Editing a minibinder against a DUF1508 domain-containing protein

The target was a DUF1508 domain-containing protein from Nocardioidaceae.

Target sequence: MKFFIETNLASKPAWWLLEDDNRVVAWAGRTYNSLAYADQAAHDFRVNADDPYYRVRSTTGGRWQWTAWRPEGIRVAVSGDWFTSEAGARAAARRVQQQACTAIGP

Starting binder: SEEEEREEDQERALRVVAFQALLVAQEIPDPRLKAFVYRSAARVLDPALPFERQVRAAEAIREALRRNGGGGAPPVLLRNFERAYRQLVEVAQ

In silico complex, binder last:
């Protein structure tokens, strides 16, 4: 896994968490007002990835996603992928919770 | 509400497609195709466009890549873009 701070699309940066094959595992779920804010948010998520509550929900297309939330009710990450099952989404969320701290960058 | 959830799902799908298109474009040697993919990815995320026009921008990227044999981008990136595009089409229905 590796973090990537995207600055080339639109006016505002965001962070992305990628697999080694560049498949999107997670992204911030928002944009930031500066590169420095996006970088700090990615760092905070990386070092604290075990702390959030990871929620799984179905989407309108019969797919599943996960979102990660701090106790303050702040969403800090969103799955990059849609899953065909609740169990698949939950397994993907657990993997991020356990392994994102080992990701390269920032 | 179900409408708010649908709109959020559509917005996320647009953002994933645009990001995957950016990764593909970075690997395209031809500057004309590369520029087209970049500009079209920016349109996918343009909040001034109606959702259908944003989806058509994503479709335009897909068709341009298909006509150009992937534009020289690695197959894994092309598969990642195609998967993101299919997910966008699903939430557009």
């Amino acid at each position: 896994m590796k973090f990537f701070i995207e600055t080339n699309l639109a006016s505002k940066p965001a962070w992305w968490l990628l697999e080694d094959d560049n498949r999107v595992v997670a992204w911030a779920g928002r944009t930031y007002n500066s590169l420095a804010y996006a970088d700090q948010a990615a760092h905070d998520f990386r070092v604290n990835a075990d702390d959030p509550y990871y929620r799984v929900r179905s989407t309108t297309g019969g797919r599943w996603q996960w979102t990660a939330w701090r106790p303050e009710g702040i969403r800090v990450a969103v799955s990059g992928d849609w899953f065909t099952s609740e169990a698949g989404a939950r397994a993907a969320a657990r993997r991020v919770q356990q392994q994102a701290c080992t990701a390269i960058g920032p | 509400s179900e409408e708010e959830e649908r709109e959020e799902d559509q917005e996320r799908a647009l953002r994933v497609v645009a990001f995957q298109a950016l990764l593909v474009a970075q690997e395209i040697p031809d500057p004309r195709l590369k520029a087209f993919v970049y500009r079209s990815a920016a349109r996918v995320l343009d909040p001034a466009l109606p959702f259908e026009r944003q989806v058509r921008a994503a479709e335009a990227i897909r068709e341009a890549l298909r006509r150009n044999g992937g534009g020289g981008a690695p197959p894994v990136l092309l598969r990642n873009f195609e998967r993101a595009y299919r997910q966008l089409v699903e939430v557009a229905q």

Every structure and outcome here was computed, not measured in an assay.

1. The first mutant changed binder Tyr38 to Arg, in helix 2. My guess from the prediction is that this strengthened binding. The tyrosine had only grazed target Leu9, and the arginine found no lasting partner, so the gain may have been indirect: binder Ala18 now met target Leu9, and binder Val91 met target Trp82. This became the working design.

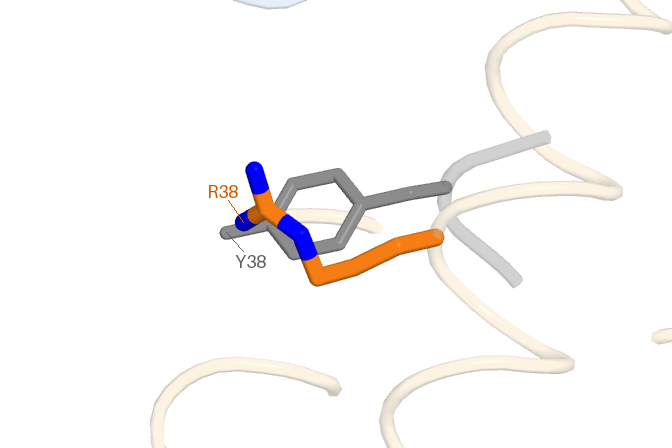
Tyr38 to Arg, with the old side chain gray and the new one orange; target residues are blue in close-ups, but none is near enough here. The close-ups each come from a single predicted structure, whose polar contacts are dashed; the text follows the consensus of the predictions, so the two can differ.

2. Next came Leu22 to Tyr, in binder helix 1. Of the working design and this mutant, the better predicted binder was the mutant. Leucine had rested on target Asn8 and Leu9, whereas tyrosine reached target Phe4 and hydrogen-bonded to Asn8. An aromatic ring plausibly suited the aromatic Phe4 better. The edit was kept.

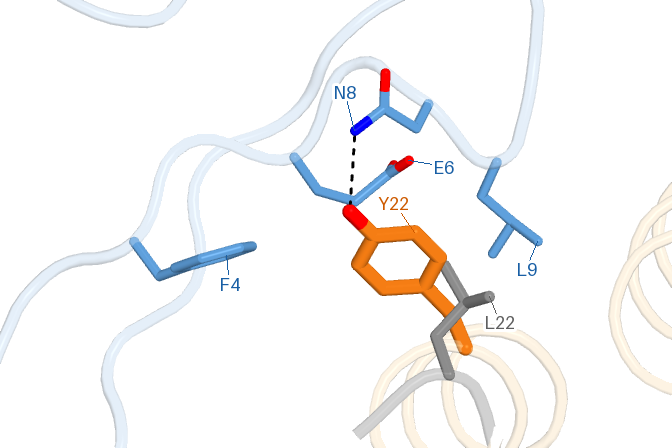
Leu22 to Tyr, with target Phe4, Glu6, Asn8 and Leu9.

3. Glu5 to Pro, early in helix 1, likely made the binder looser than the working design, as modelled. Glutamate's salt bridge to target Arg57 disappeared, although binder Glu4 picked one up. Proline has neither a charge nor a backbone NH, and may have unsettled this end of the interface. Glu5 stayed.

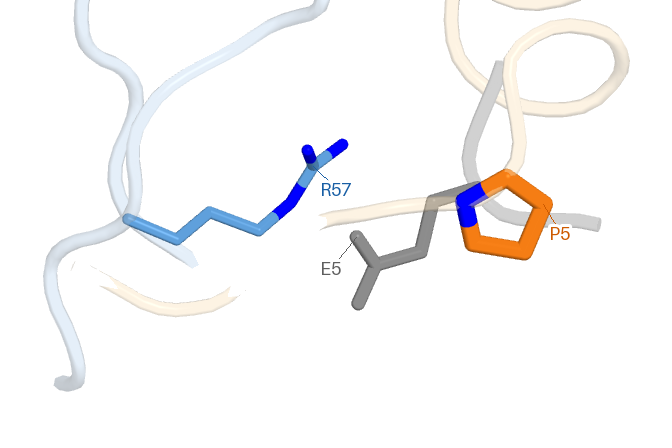
Glu5 to Pro, with target Arg57.

4. This mutant combined binder Gln20 to Met, Tyr22 to Phe and Ala41 to Leu. The prediction was that they weakened binding greatly. Met20 gave up a hydrogen bond to the backbone of target Asn22, Phe22 gave up one to target Asn8, and the bulkier Leu41 in helix 2 pressed against target Leu9. No single edit could be blamed, and all were dropped.

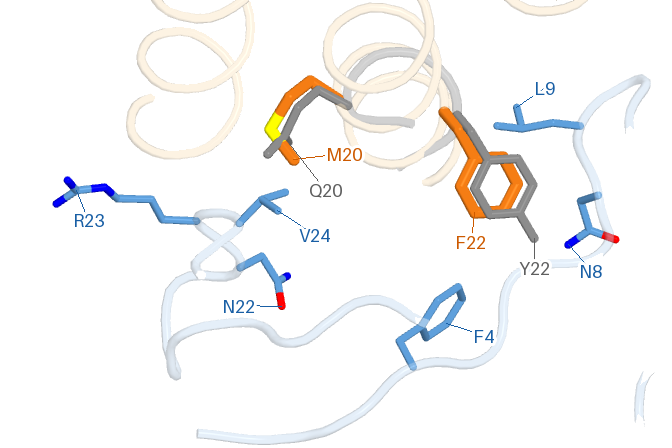
Tyr22 to Phe and Gln20 to Met, with target Phe4, Asn8, Leu9, Asn22 and Val24.

5. Binder Ala18 to His followed, in helix 1. Of the two designs, the working design was by far the better predicted binder. Alanine had sat against target Leu9. Histidine instead hydrogen-bonded to target Glu6 and Asn8, while binder Tyr22 lost its bond to Asn8 and binder Leu45 left Leu9. I suspect the ring crowded this target loop. Ala18 stayed.

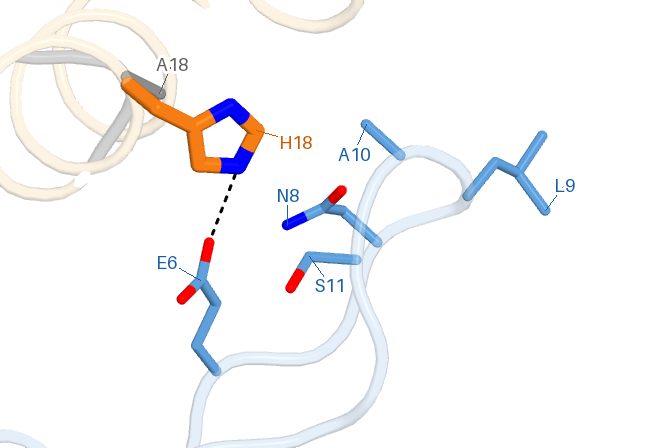
Ala18 to His, with target Glu6, Asn8 and Leu9.

6. Phe19 to Gly in helix 1, with Ala73 to Val in a loop, likely gave a tighter binder, going by the prediction. Phe19 had covered target Phe4, Glu6, Trp16, Leu18 and Val24, yet glycine only brushed Phe4 and Trp16, and position 73 had no stable target contact either way. The binder shifted, its Asp9 swapping target Arg57 for Arg63 and its Glu11 reaching target Trp27. Removing the ring may have allowed a better seating, but neither edit was tested alone. Both were kept.

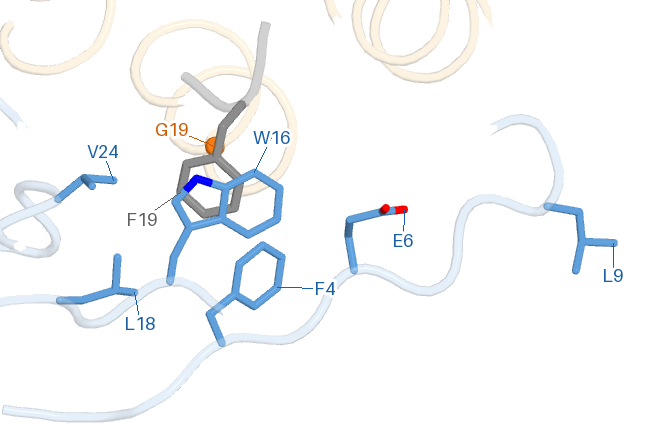
Phe19 to Gly, with target Phe4, Glu6, Trp16, Leu18 and Val24.

7. Binder Arg15 to His came with Val91 to Ala, in helix 4. My reading of the prediction is that the pair weakened binding. His15 preserved arginine's backbone hydrogen bond with target Trp16 and its contact with Trp27, while Ala91 no longer reached target Arg63 and Trp82. That lost packing may have mattered, though the edits were not separated. Neither was kept.

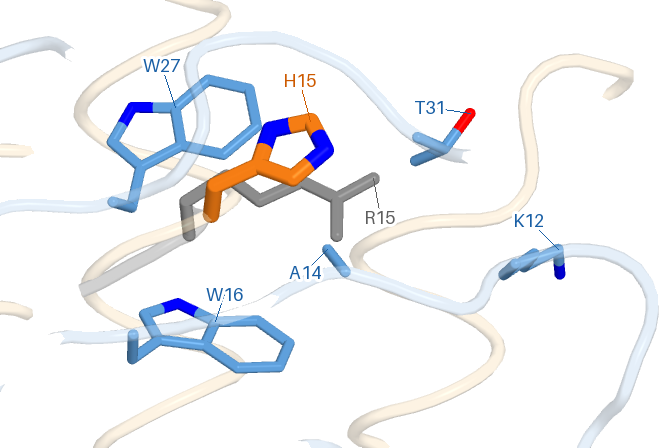
Arg15 to His, with target Trp16 and Trp27.

8. The next mutant carried binder Arg12 to Asn, Gln20 to Ala and Val91 to Ile. Between it and the working design, neither was the clearly better predicted binder. Asn12 traded a hydrogen bond with target Gln65 for one with Trp27, while Ala20 and Ile91 only skimmed the target. New salt bridges from binder Glu8 and Asp9 to target Arg75 and Arg57 perhaps compensated. The working design stood.

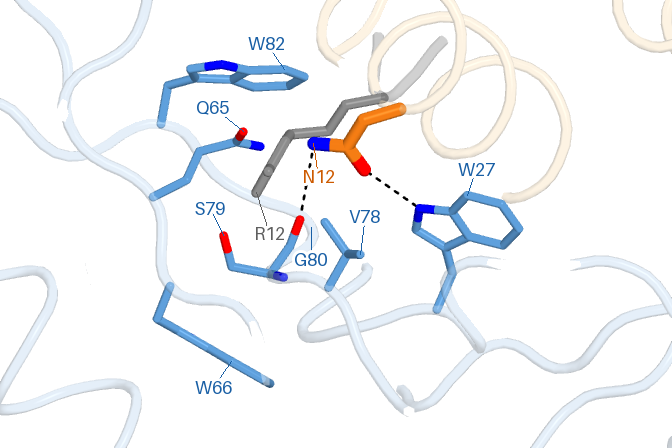
Arg12 to Asn, with target Trp27, Gln65, Val78, Ser79 and Trp82.

9. Val16 to Phe, Arg38 to Tyr and Val91 to Met together likely made a far looser binder, as computed. Binder Val16 had nestled against target Val24 and Gly80, where a phenyl ring might not fit. However, the mutant could not be placed reliably on the target, so there were no new contacts to check. It was discarded.

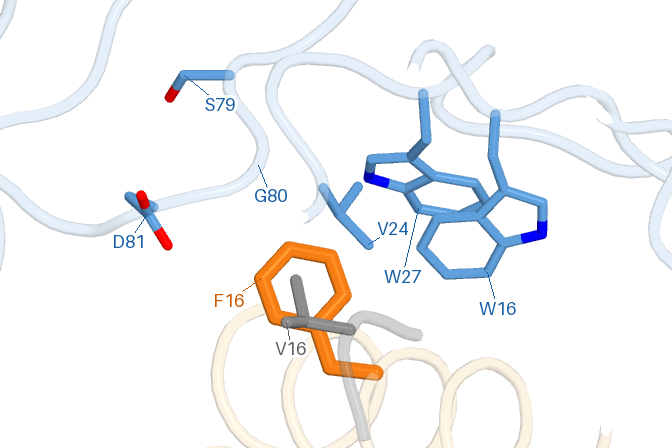
Val16 to Phe, with target Trp16, Val24, Trp27 and Gly80.

10. Binder Arg12 to Ser, Pro29 to Arg and Gln87 to Arg came together. I expect they strengthened binding. Ser12 kept a hydrogen bond to target Gln65 with much less bulk. Arg87 stayed against target Asp81 and Trp82 and added a bond to the Gly80 backbone, while loop position 29 remained off the interface. Binder Glu8 also regained its salt bridge with target Arg75. The credit could not be divided, and all three were carried forward.

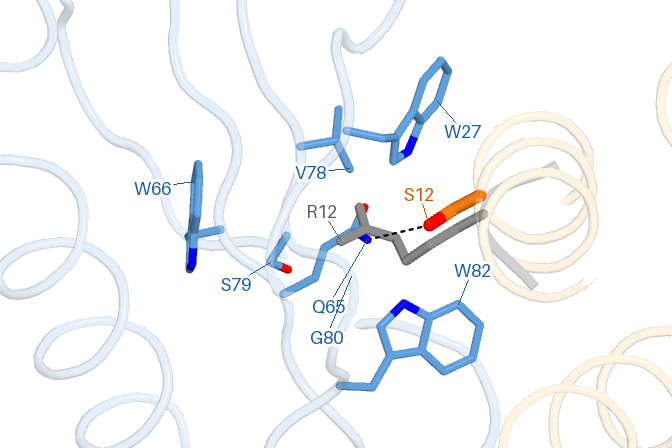
Arg12 to Ser, with target Trp27, Gln65, Ser79 and Gly80.

11. This mutant paired binder Leu23 to Ser, in helix 1, with Asn80 to Tyr, in helix 4. The better predicted binder, by a wide margin, was the working design. Leucine had lain across target Phe4, Leu18 and Asn22, whereas serine offered only a hydrogen bond to the Asn22 backbone. Tyr80 remained by target Asp21 and Arg23, and the binder moved. Lost hydrophobic cover, added bulk or both could have been responsible. Neither edit was kept.

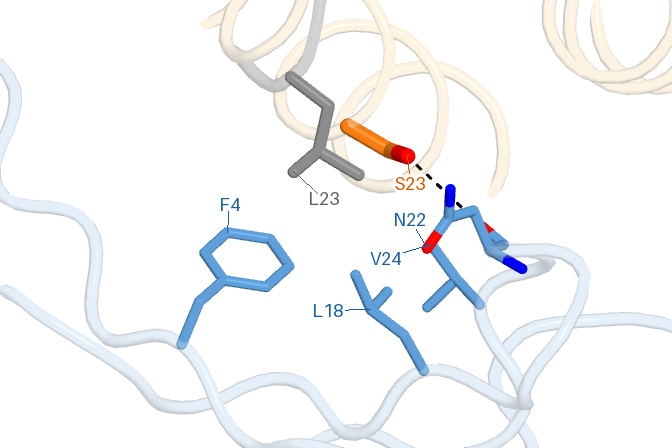
Leu23 to Ser, with target Phe4, Leu18, Asn22 and Val24.

12. Arg15 to His, Tyr22 to Phe and Arg87 to Gln likely left the binder neither tighter nor looser, as predicted. Each replacement did much of the old job: His15 stayed on target Trp27, Phe22 on target Phe4, Glu6 and Trp16, and Gln87 on target Asp81 and Trp82. The working design was unchanged.

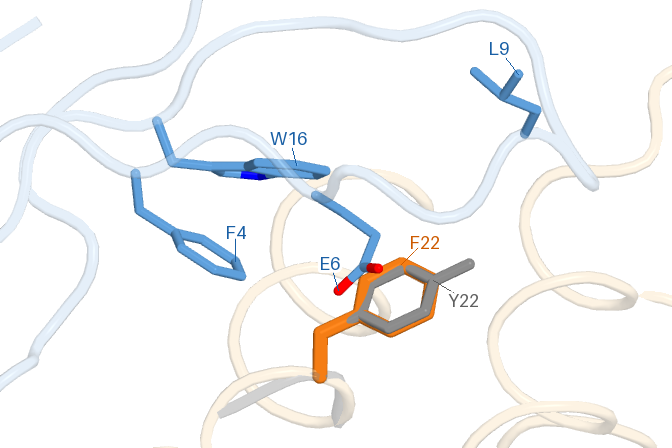
Tyr22 to Phe, with target Phe4, Glu6, Leu9 and Trp16.

13. Next were binder Glu11 to Ile and Arg87 to Leu. My guess from the modelling is that binding stayed about the same. Ile11 still touched target Trp27 but lost the salt bridge to Arg75. Leu87 left target Gly80, Asp81 and Trp82 for Arg63, while binder Arg83 paired with Asp81, possibly offsetting the losses. Neither edit was adopted.

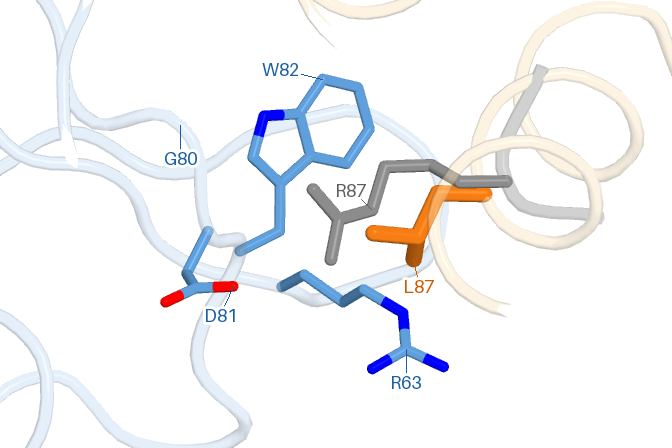
Arg87 to Leu, with target Arg63, Gly80, Asp81 and Trp82.

14. Binder Gln26 to Glu added a negative charge late in helix 1. Of the two designs, the working design was predicted to bind better. Both side chains merely grazed target Phe4, so direct contacts did not explain it. An acid near a helix's C-terminal end can be unfavorable, but that is conjecture here. Gln26 stayed.

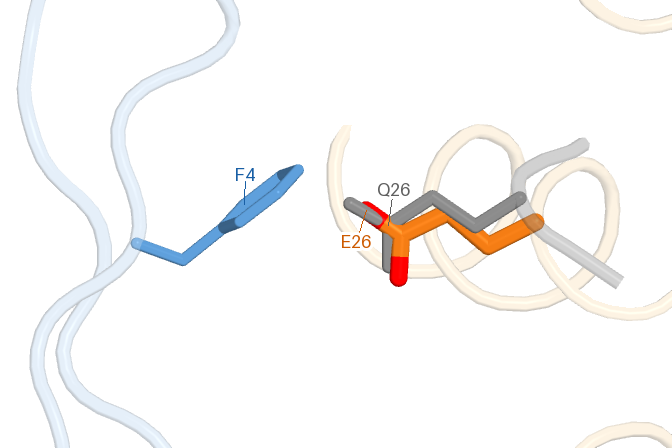
Gln26 to Glu, with target Phe4.

15. Tyr22 to Phe with Leu77 to Asn likely made the binder neither tighter nor looser, as modelled. Phe22 held on to target Phe4, Glu6 and Trp16, though not Leu9, suggesting that the ring mattered more than the hydroxyl. In helix 4, Asn77 replaced packing against target Asn22 with a hydrogen bond. The working design stood.

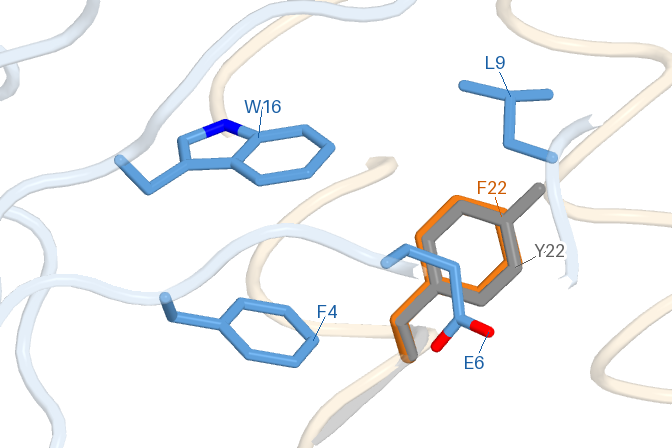
Tyr22 to Phe, beside target Phe4, Glu6, Leu9 and Trp16.

16. Binder Asp9 to Ala was tested alone, in helix 1. I expect it weakened binding. Aspartate had formed a salt bridge with target Arg57, hydrogen-bonded to Thr60 and touched Thr59 and Trp82. Alanine kept none of this, which suggests the carboxylate anchored a useful polar network. Asp9 stayed.

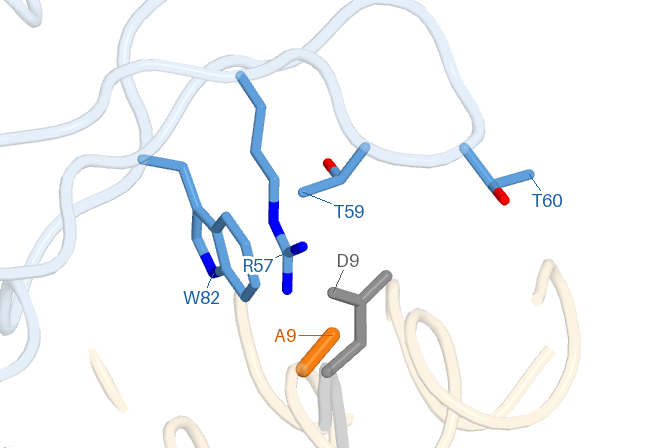
Asp9 to Ala, with target Arg57, Thr59, Thr60 and Trp82.

17. Binder Arg87 to Gln was then tried by itself. Neither it nor the working design was the clearly better predicted binder. Like arginine, glutamine bonded to the backbone of target Gly80 and lay against Asp81 and Trp82. The charge therefore seemed dispensable, and mutant 10's gain probably came from its other edits. Arg87 was retained.

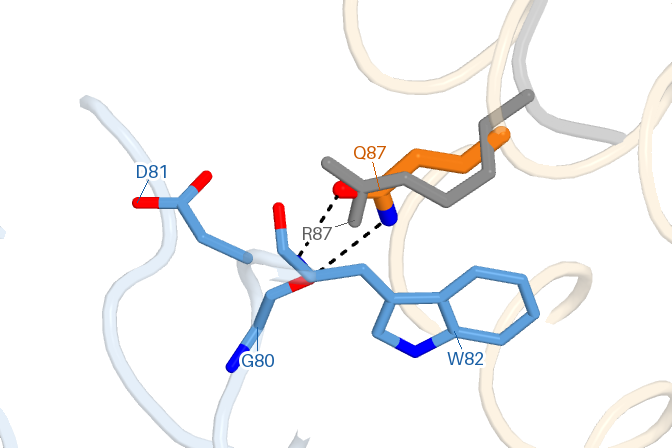
Arg87 to Gln, with target Gly80, Asp81 and Trp82.

The best design overall was mutant 10, with a confidently modelled interface and far better predicted binding than the start. It carried Arg12 to Ser, Phe19 to Gly, Leu22 to Tyr, Pro29 to Arg, Tyr38 to Arg, Ala73 to Val and Gln87 to Arg.

Final binder: SEEEEREEDQESALRVVAGQAYLVAQEIRDPRLKAFVRRSAARVLDPALPFERQVRAAEAIREALRRNGGGGVPPVLLRNFERAYRRLVEVAQ

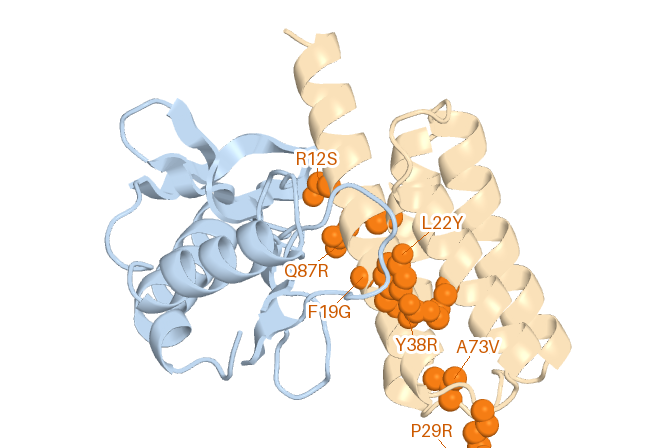
The final complex, with the target pale blue, the binder pale orange and side chains that differ from the start as orange spheres.

The predictions favor a binder whose helix 1 carries most of the interface. Its early turns should be acidic, with Asp9 in particular facing target Arg57 and Thr60, and Glu8 near target Arg57 and Arg75. Further along, they favor an aromatic ring at binder position 22 against target Phe4 and Trp16, and a small residue at 18. Small side chains at binder positions 12 and 19, valine at 16 and leucine at 23 also look favorable, though that evidence came from combined edits.

In binder helix 2, arginine is favored over tyrosine at 38, where it eventually paired with target Glu6. Helix 4 looks more tolerant, accepting Arg or Gln at 87 beside target Asp81 and Trp82. The binder changes predicted to be worth avoiding are proline at 5, alanine at 9, histidine at 18 and glutamate at 26, and less certainly a bulky ring at 16 or 80 or a small polar residue at 23.